Side-chain changes in a minibinder against a bacterial VapC toxin

The starting design is a 64-residue minibinder with three helices, modelled against a VapC family toxin from a bacterial type II toxin-antitoxin system. All structures and binding outcomes described here come from computation, not experiment.

Target sequence: MYLLDTNIISELRKRDRANPGVTRFFRQIAEEEVITYLSVITIGELRRGVDIIQYRGDVTQAKSLETWLQIIIDRYAENILDFGREEAQIWGRLRVPHPKNALDKQIAATALIYDLTLVTRNIKDFTATGVSLLNPFE

Starting binder sequence: VSRKMTPQLRVLEALMPGMSPETQERIREKVRVLQRRAAAGPGRGLSLFLQAIYDGDEEALKPR

Computed backbone of the complex, before any changes:
Amino acid sequence: MYLLDTNIISELRKRDRANPGVTRFFRQIAEEEVITYLSVITIGELRRGVDIIQYRGDVTQAKSLETWLQIIIDRYAENILDFGREEAQIWGRLRVPHPKNALDKQIAATALIYDLTLVTRNIKDFTATGVSLLNPFE
Amino acid sequence: VSRKMTPQLRVLEALMPGMSPETQERIREKVRVLQRRAAAGPGRGLSLFLQAIYDGDEEALKPR
């Protein structure tokens, strides 16, 4: 089972210009019916991304992305993993002795607790966490 | 009989000492609940939706 990082979801904007490895990854998980999850932190990052696009004045793209976000939240709530007290304690420990990449380590804490493979472009941001990683961009 | 430890599970177990026994058990129960839910039914719809968005399938955006 996979936990998808924000950069994998953001690649959807590129459609036919997306990285070929990411294209193959999405095709494969659909064909194999692999269960995928999102962290609630990723939902927050997607909201921030939509609002940045709206602020820049790209209303058409912002509307499209808003529709995607609403569908994910409304139809796939069971695939969105919350960040509660248990995740927060693991997250605090992941930041010692190395405090950097705090947001990424929130997502890593969720992956560790639920025994999920984290799918991301940024392997180096997670190597110290011990989380299982997949980079479909390579 | 010991439960098989994946490398990732060893990392999680190594992060729990010093936490209360109740906290450690709540953490371990989270994966059990998720795995049980995944085995019981459909959680696969998100991967199909993401593929449909990626392919530009507008039918996937319609209400059901």

On binder helix 1, Gln8 hydrogen-bonds to target Asp115 and Ser132, while Val11, Leu12 and Leu15 cover a nonpolar patch that includes target Ile90, Leu112 and Ile113. On helix 2, Arg26 and Lys30 form salt bridges with target Glu86, and Val31 and Leu34 rest against target Tyr114. A loop leads to helix 3, whose Phe49, Leu50, Ile53 and Tyr54 lie on a second nonpolar surface, around target Leu12, Phe26, Trp68 and Ile71. Each variant mutates the binder and is compared with the baseline, the best design up to that point.

(1) Q8T+K30R+L46W is predicted to impair binding. In helix 1, the shorter Thr8 still bonds to target Ser132 but loses the hydrogen bonds Gln8 makes to Asp115 and the Leu116 backbone. Arg30 preserves the salt bridges to target Glu86 and Glu87. In helix 3, Trp46 trades contact with target Leu38 and Asn79 for Arg75. Reduced reach at position 8 is a plausible cause, although no mutation is isolated.

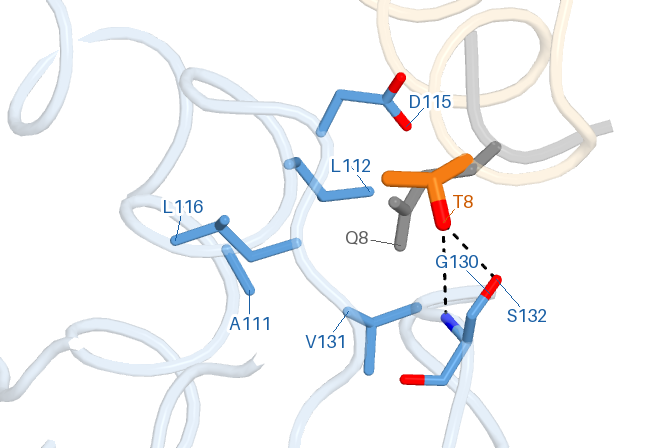
Q8T beside target Leu112, Asp115 and Ser132, with the old side chain gray, the new one orange and target residues blue. The close-ups each come from a single predicted structure, whose polar contacts are dashed; a bond that most other predictions lack is treated as absent in the text.

(2) Y54H leaves the modelled interaction about as strong as before. Like the tyrosine, this helix 3 histidine lies against target Phe26 and hydrogen-bonds to Thr23, though it exchanges Leu12 and Ala18 for Arg15. A smaller ring with a polar group apparently does the same job. The baseline keeps Tyr54.

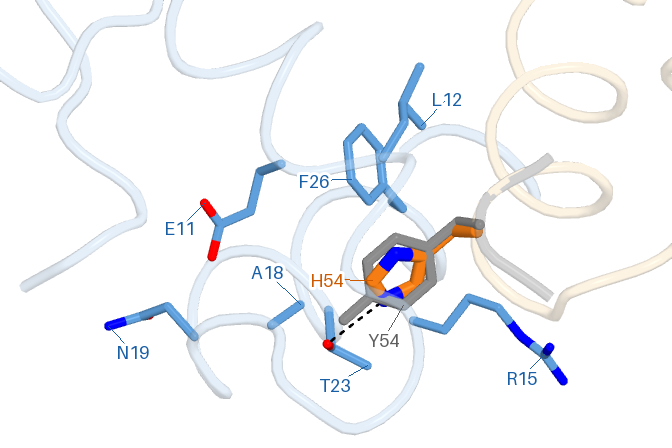
Y54H near target Leu12, Arg15, Thr23 and Phe26.

(3) With I27T+K30D+Y54P, the modelled interaction gets far weaker. The binder cannot be placed reliably, so any explanation rests on the old contacts. Thr27 offers less nonpolar surface to target Ile90 and Ile113, Asp30 would put a negative charge beside target Glu86 and Glu87, and Pro54 removes the aromatic ring and may distort helix 3. Any of these could contribute.

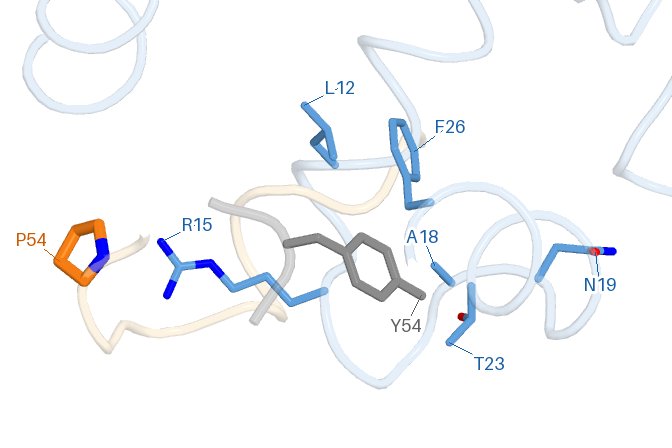
Y54P near target Leu12, Thr23 and Phe26, with the variant laid onto the earlier design's pose.

(4) P42H is predicted to be advantageous and enters the baseline. In the loop between helices 2 and 3, the proline only grazes target Glu78, and the histidine is similarly peripheral to Glu78 and Ile35. Nearby, binder Arg37 switches from a backbone hydrogen bond to a salt bridge with Glu78, and the binder Gly43 backbone also bonds to that residue. Removing the rigid proline may let the loop settle more favorably.

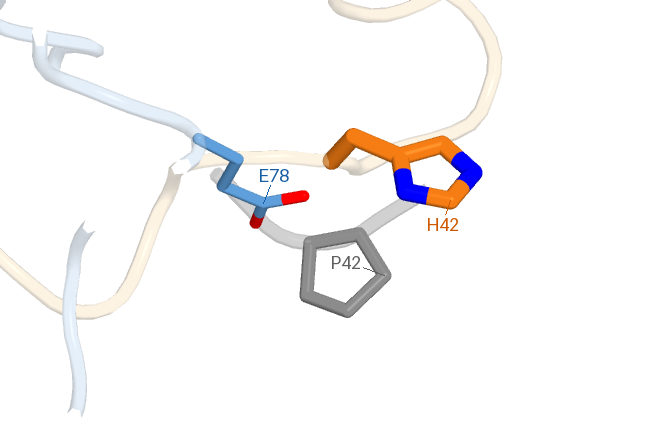
P42H beside target Glu78.

(5) Y54H, now alongside His42, is predicted to be tolerated, with no clear gain. The histidine keeps the hydrogen bond to target Thr23 and the packing against Leu12 and Arg15, but loses Ala18 and the bond to the Arg15 backbone. The Thr23 bond, shared by both rings in both backgrounds, may matter more than the exact neighbors. Tyr54 stays.

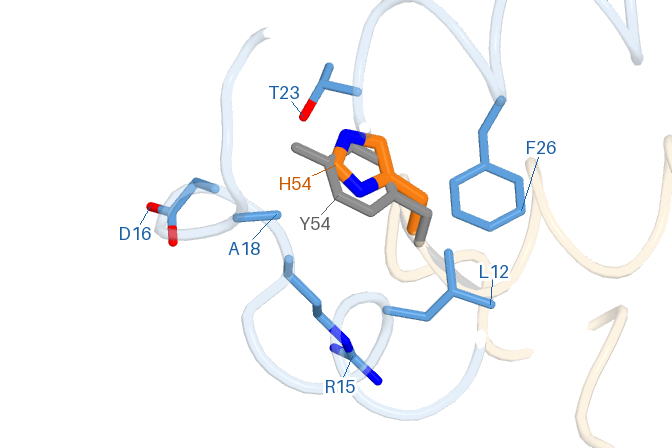
Y54H among target Leu12, Arg15, Ala18 and Thr23.

(6) V31N+Q35K+F49W is predicted to improve binding, and all three mutations are carried forward. In helix 2, Asn31 keeps the valine's contact with target Tyr114 and adds hydrogen bonds to the backbone of Ile113 and Tyr114. Lys35, like the glutamine, remains at the fringe of target Met1 and Asp115, but now carries a charge complementary to the aspartate. In helix 3, the larger ring of Trp49 retains target Ile71, Ile72 and Tyr76 and extends to Arg75. Each change is chemically reasonable, but their shares cannot be separated.

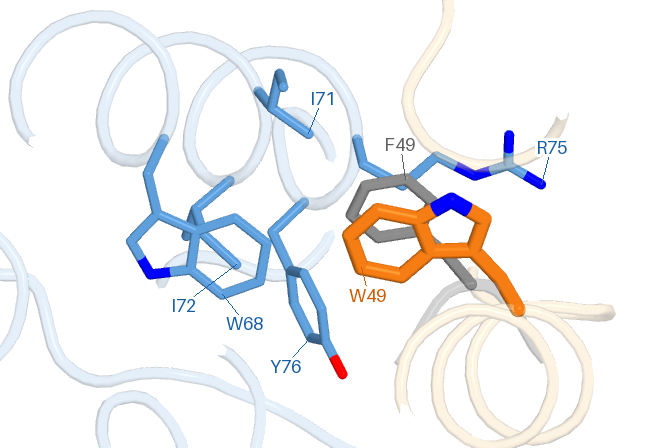
F49W among target Trp68, Ile71, Ile72, Arg75 and Tyr76.

(7) L12V+N31S+K35R makes little difference to predicted binding. Binder Val12 holds target Leu112 but falls short of Ile90 and Ile113, and Ser31 touches target Tyr114 without the asparagine's backbone bonds. Arg35 reaches further than the lysine, forming a salt bridge with target Asp115 and bonding to the backbone of Tyr114 and Asp115. Gains and losses may cancel, and the baseline is retained.

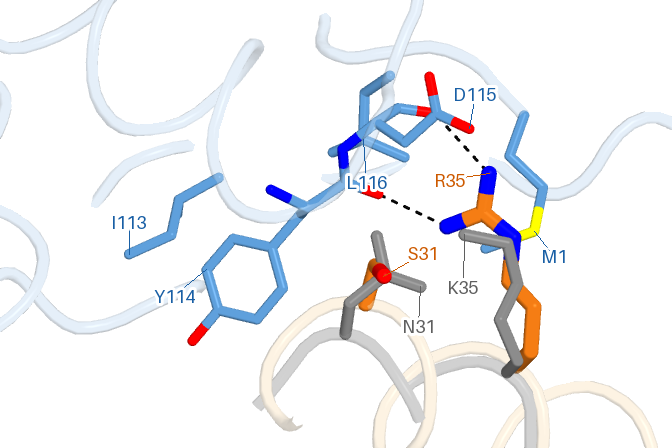
K35R and N31S near target Met1, Ile113, Tyr114 and Asp115.

(8) L12V alone is predicted to be tolerated, without displacing the baseline. The valine again keeps only target Leu112 from the patch the leucine covers. A smaller aliphatic side chain therefore seems sufficient at this helix 1 site, and the other two mutations of variant 7 appear roughly neutral as a pair.

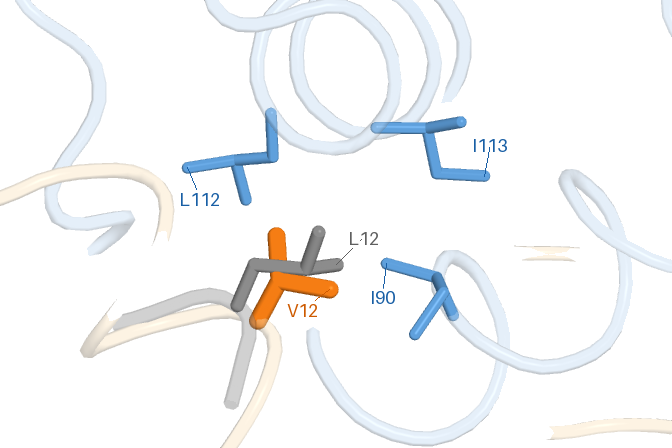
L12V facing target Ile90, Leu112 and Ile113.

(9) The modelled interaction gets weaker with G43I. The loop glycine makes only marginal contact with target Ile35 and Asn79, whereas the isoleucine packs against Glu33 and Ile35. Just downstream, however, binder Leu46 loses target Asn79 and binder Ser47 loses Ile29. A branched side chain may restrict the loop and shift the start of helix 3.

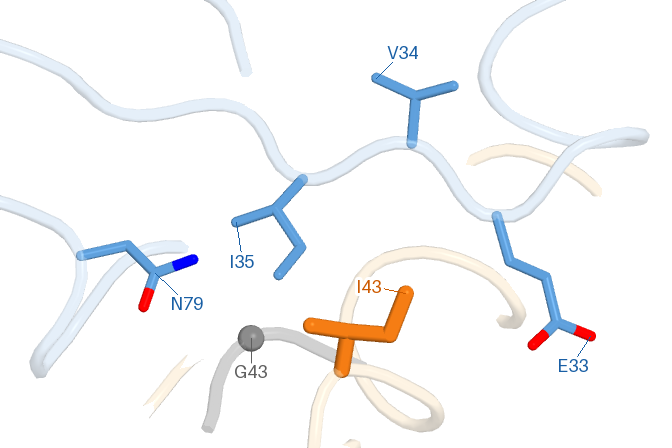
G43I near target Glu33, Ile35 and Asn79.

(10) Q51D is predicted to be damaging. In helix 3, Gln51 rests on target Ala30, while the shorter, charged aspartate finds no lasting partner. Binder Ser47 and Leu48 also lose their hold on target Ile29 and Ala30. Aspartate is a poor helix former and a poor match for an alanine surface, and either property could loosen this segment.

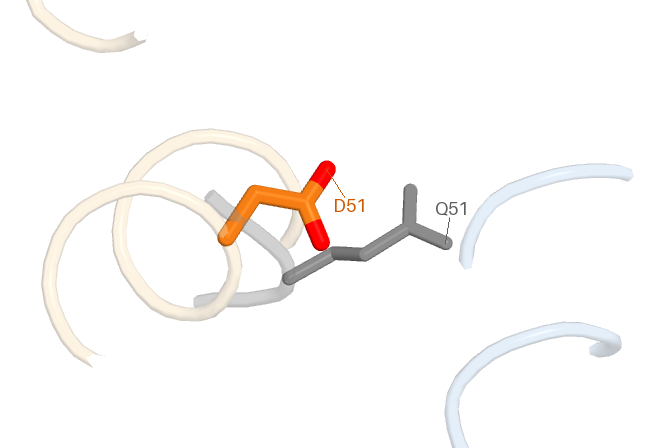
Q51D, with the old binder laid onto the new pose and no target residue close enough to be drawn.

(11) For M19I+N31Q+I53V, predicted binding is essentially unchanged. Ile19, in the loop after helix 1, keeps target Gln89 and Arg93 but loses Ile90. Gln31 still bonds to the target Ile113 backbone, though no longer to that of Tyr114, and now touches Asp115. Val53 in helix 3 retains target Leu12 and Trp68 but not Arg15. These conservative changes preserve most contacts, and none is carried forward.

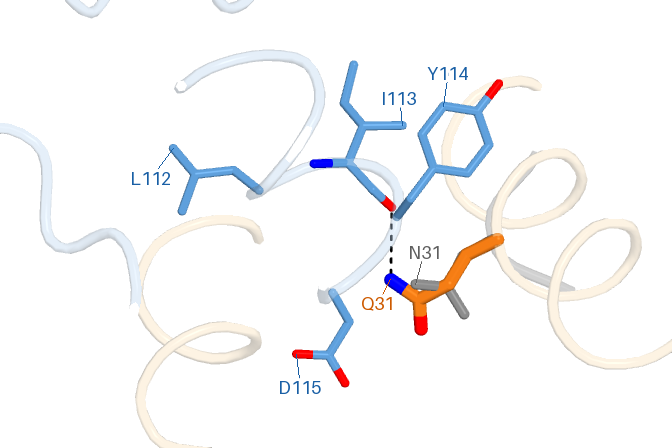
N31Q beside target Ile113, Tyr114 and Asp115.

(12) L12Y+L46R+I53W is predicted to impair binding severely. Binder Tyr12 leaves the patch the leucine covers and only brushes target Ile113. Arg46 adds a salt bridge to target Glu78 and bonds to the backbone of Arg75 and Tyr76. Trp53 keeps the isoleucine's partners and adds target Arg13 and backbone hydrogen bonds. Lost packing at position 12 may outweigh these additions, but the combination does not establish that.

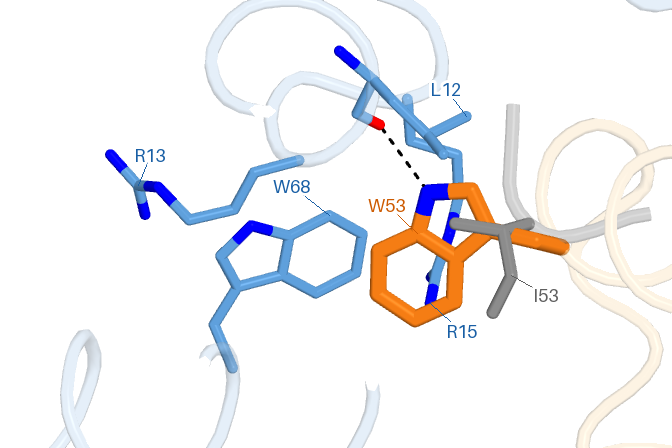
I53W among target Leu12, Arg13, Arg15 and Trp68.

(13) G43T makes the modelled interaction weaker. The threonine packs against target Ile35, which the glycine scarcely reaches, while binder Tyr54 loses target Arg17 and binder Leu61 loses Ile71. Polar and nonpolar branched residues both fare worse here, suggesting that the loop benefits from the conformational freedom of glycine.

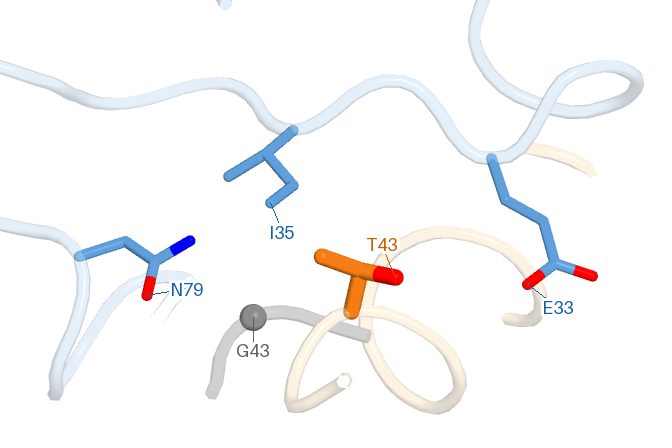
G43T near target Glu33, Ile35 and Asn79.

(14) R37A is predicted to impair binding. In the baseline, this helix 2 arginine only skirts target Glu78, and the alanine makes no persistent contact. Binder Ser47 and Leu48 also slip from target Ile29 and Ala30. The direct contacts explain little, although attraction to Glu78 at a distance may be lost.

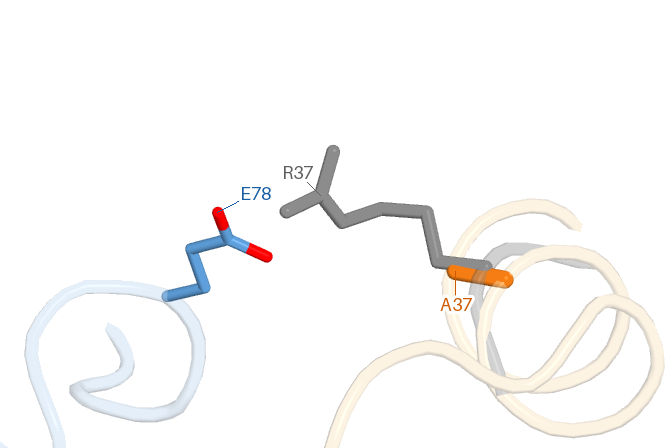
R37A near target Glu78.

(15) With K35L, the modelled interaction gets weaker. The leucine remains at the edge of target Met1 but loses the lysine's slight contact with Asp115, and binder Asn31 gives up its bond to the target Ile113 backbone. Together with the tolerated arginine in variant 7, this suggests that a positive charge suits the position better than a nonpolar group.

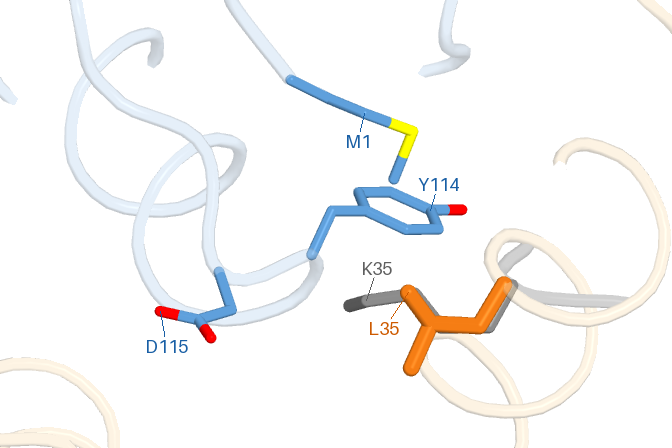
K35L near target Met1, Tyr114 and Asp115.

(16) L12Q is predicted to be damaging. The glutamine hydrogen-bonds to the backbone of target Leu112 and Ile113 but gives up the leucine's packing against those residues and Ile90. Since valine is tolerated, the problem is probably polarity: the new bonds seem not to repay the loss of nonpolar contact.

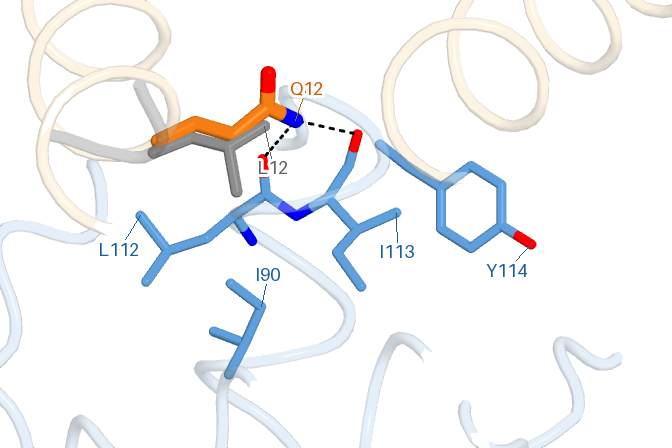
L12Q facing target Ile90, Leu112 and Ile113.

The best design overall is variant 6, which carries V31N+Q35K+P42H+F49W. It is predicted to bind far better than the starting design, and its interface is modelled with confidence. In this final model, binder His42 hydrogen-bonds to target Glu78.

Final binder sequence: VSRKMTPQLRVLEALMPGMSPETQERIREKNRVLKRRAAAGHGRGLSLWLQAIYDGDEEALKPR

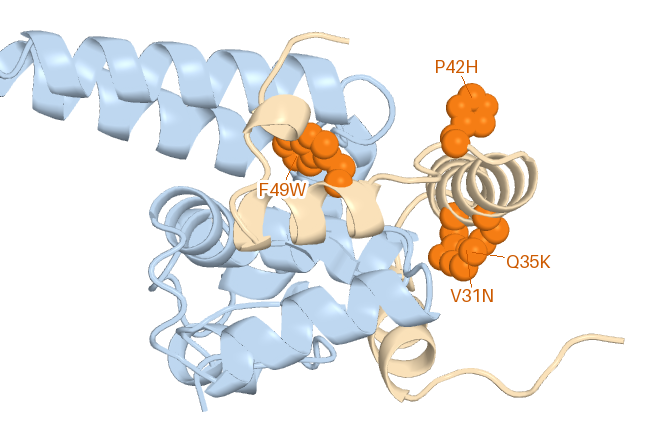
The final complex, with the target pale blue, the binder pale orange and side chains that differ from the start as orange spheres.

The predictions favor a binder that covers both nonpolar surfaces of this target and meets the acidic residues nearby with polar or positive groups. At the patch formed by target Ile90, Leu112 and Ile113, binder position 12 favors leucine or valine, flanked by nonpolar residues at 11, 15 and 27. Around target Leu12, Phe26, Trp68 and Ile71, the favored arrangement has a large aromatic at binder position 49, aliphatic residues at 50 and 53, and tyrosine or histidine at 54 to bond with target Thr23.

Among the binder's polar positions, the predictions favor glutamine at 8 for target Asp115 and Ser132, a small or medium polar residue at 31 beside Tyr114, and positive charges at 30, 35 and 37, facing Glu86 and Glu87, Asp115, and Glu78 respectively. Support for positions 8, 27, 30, 31, 49 and 53 comes only from combined mutations, and 11, 15 and 50 are untested. The loop before helix 3 does best with His42 and Gly43. The predictions argue against glutamine at 12, branched residues at 43, aspartate at 51, leucine at 35 and alanine at 37, and, less certainly, against tyrosine at 12, an acid at 30 or proline at 54.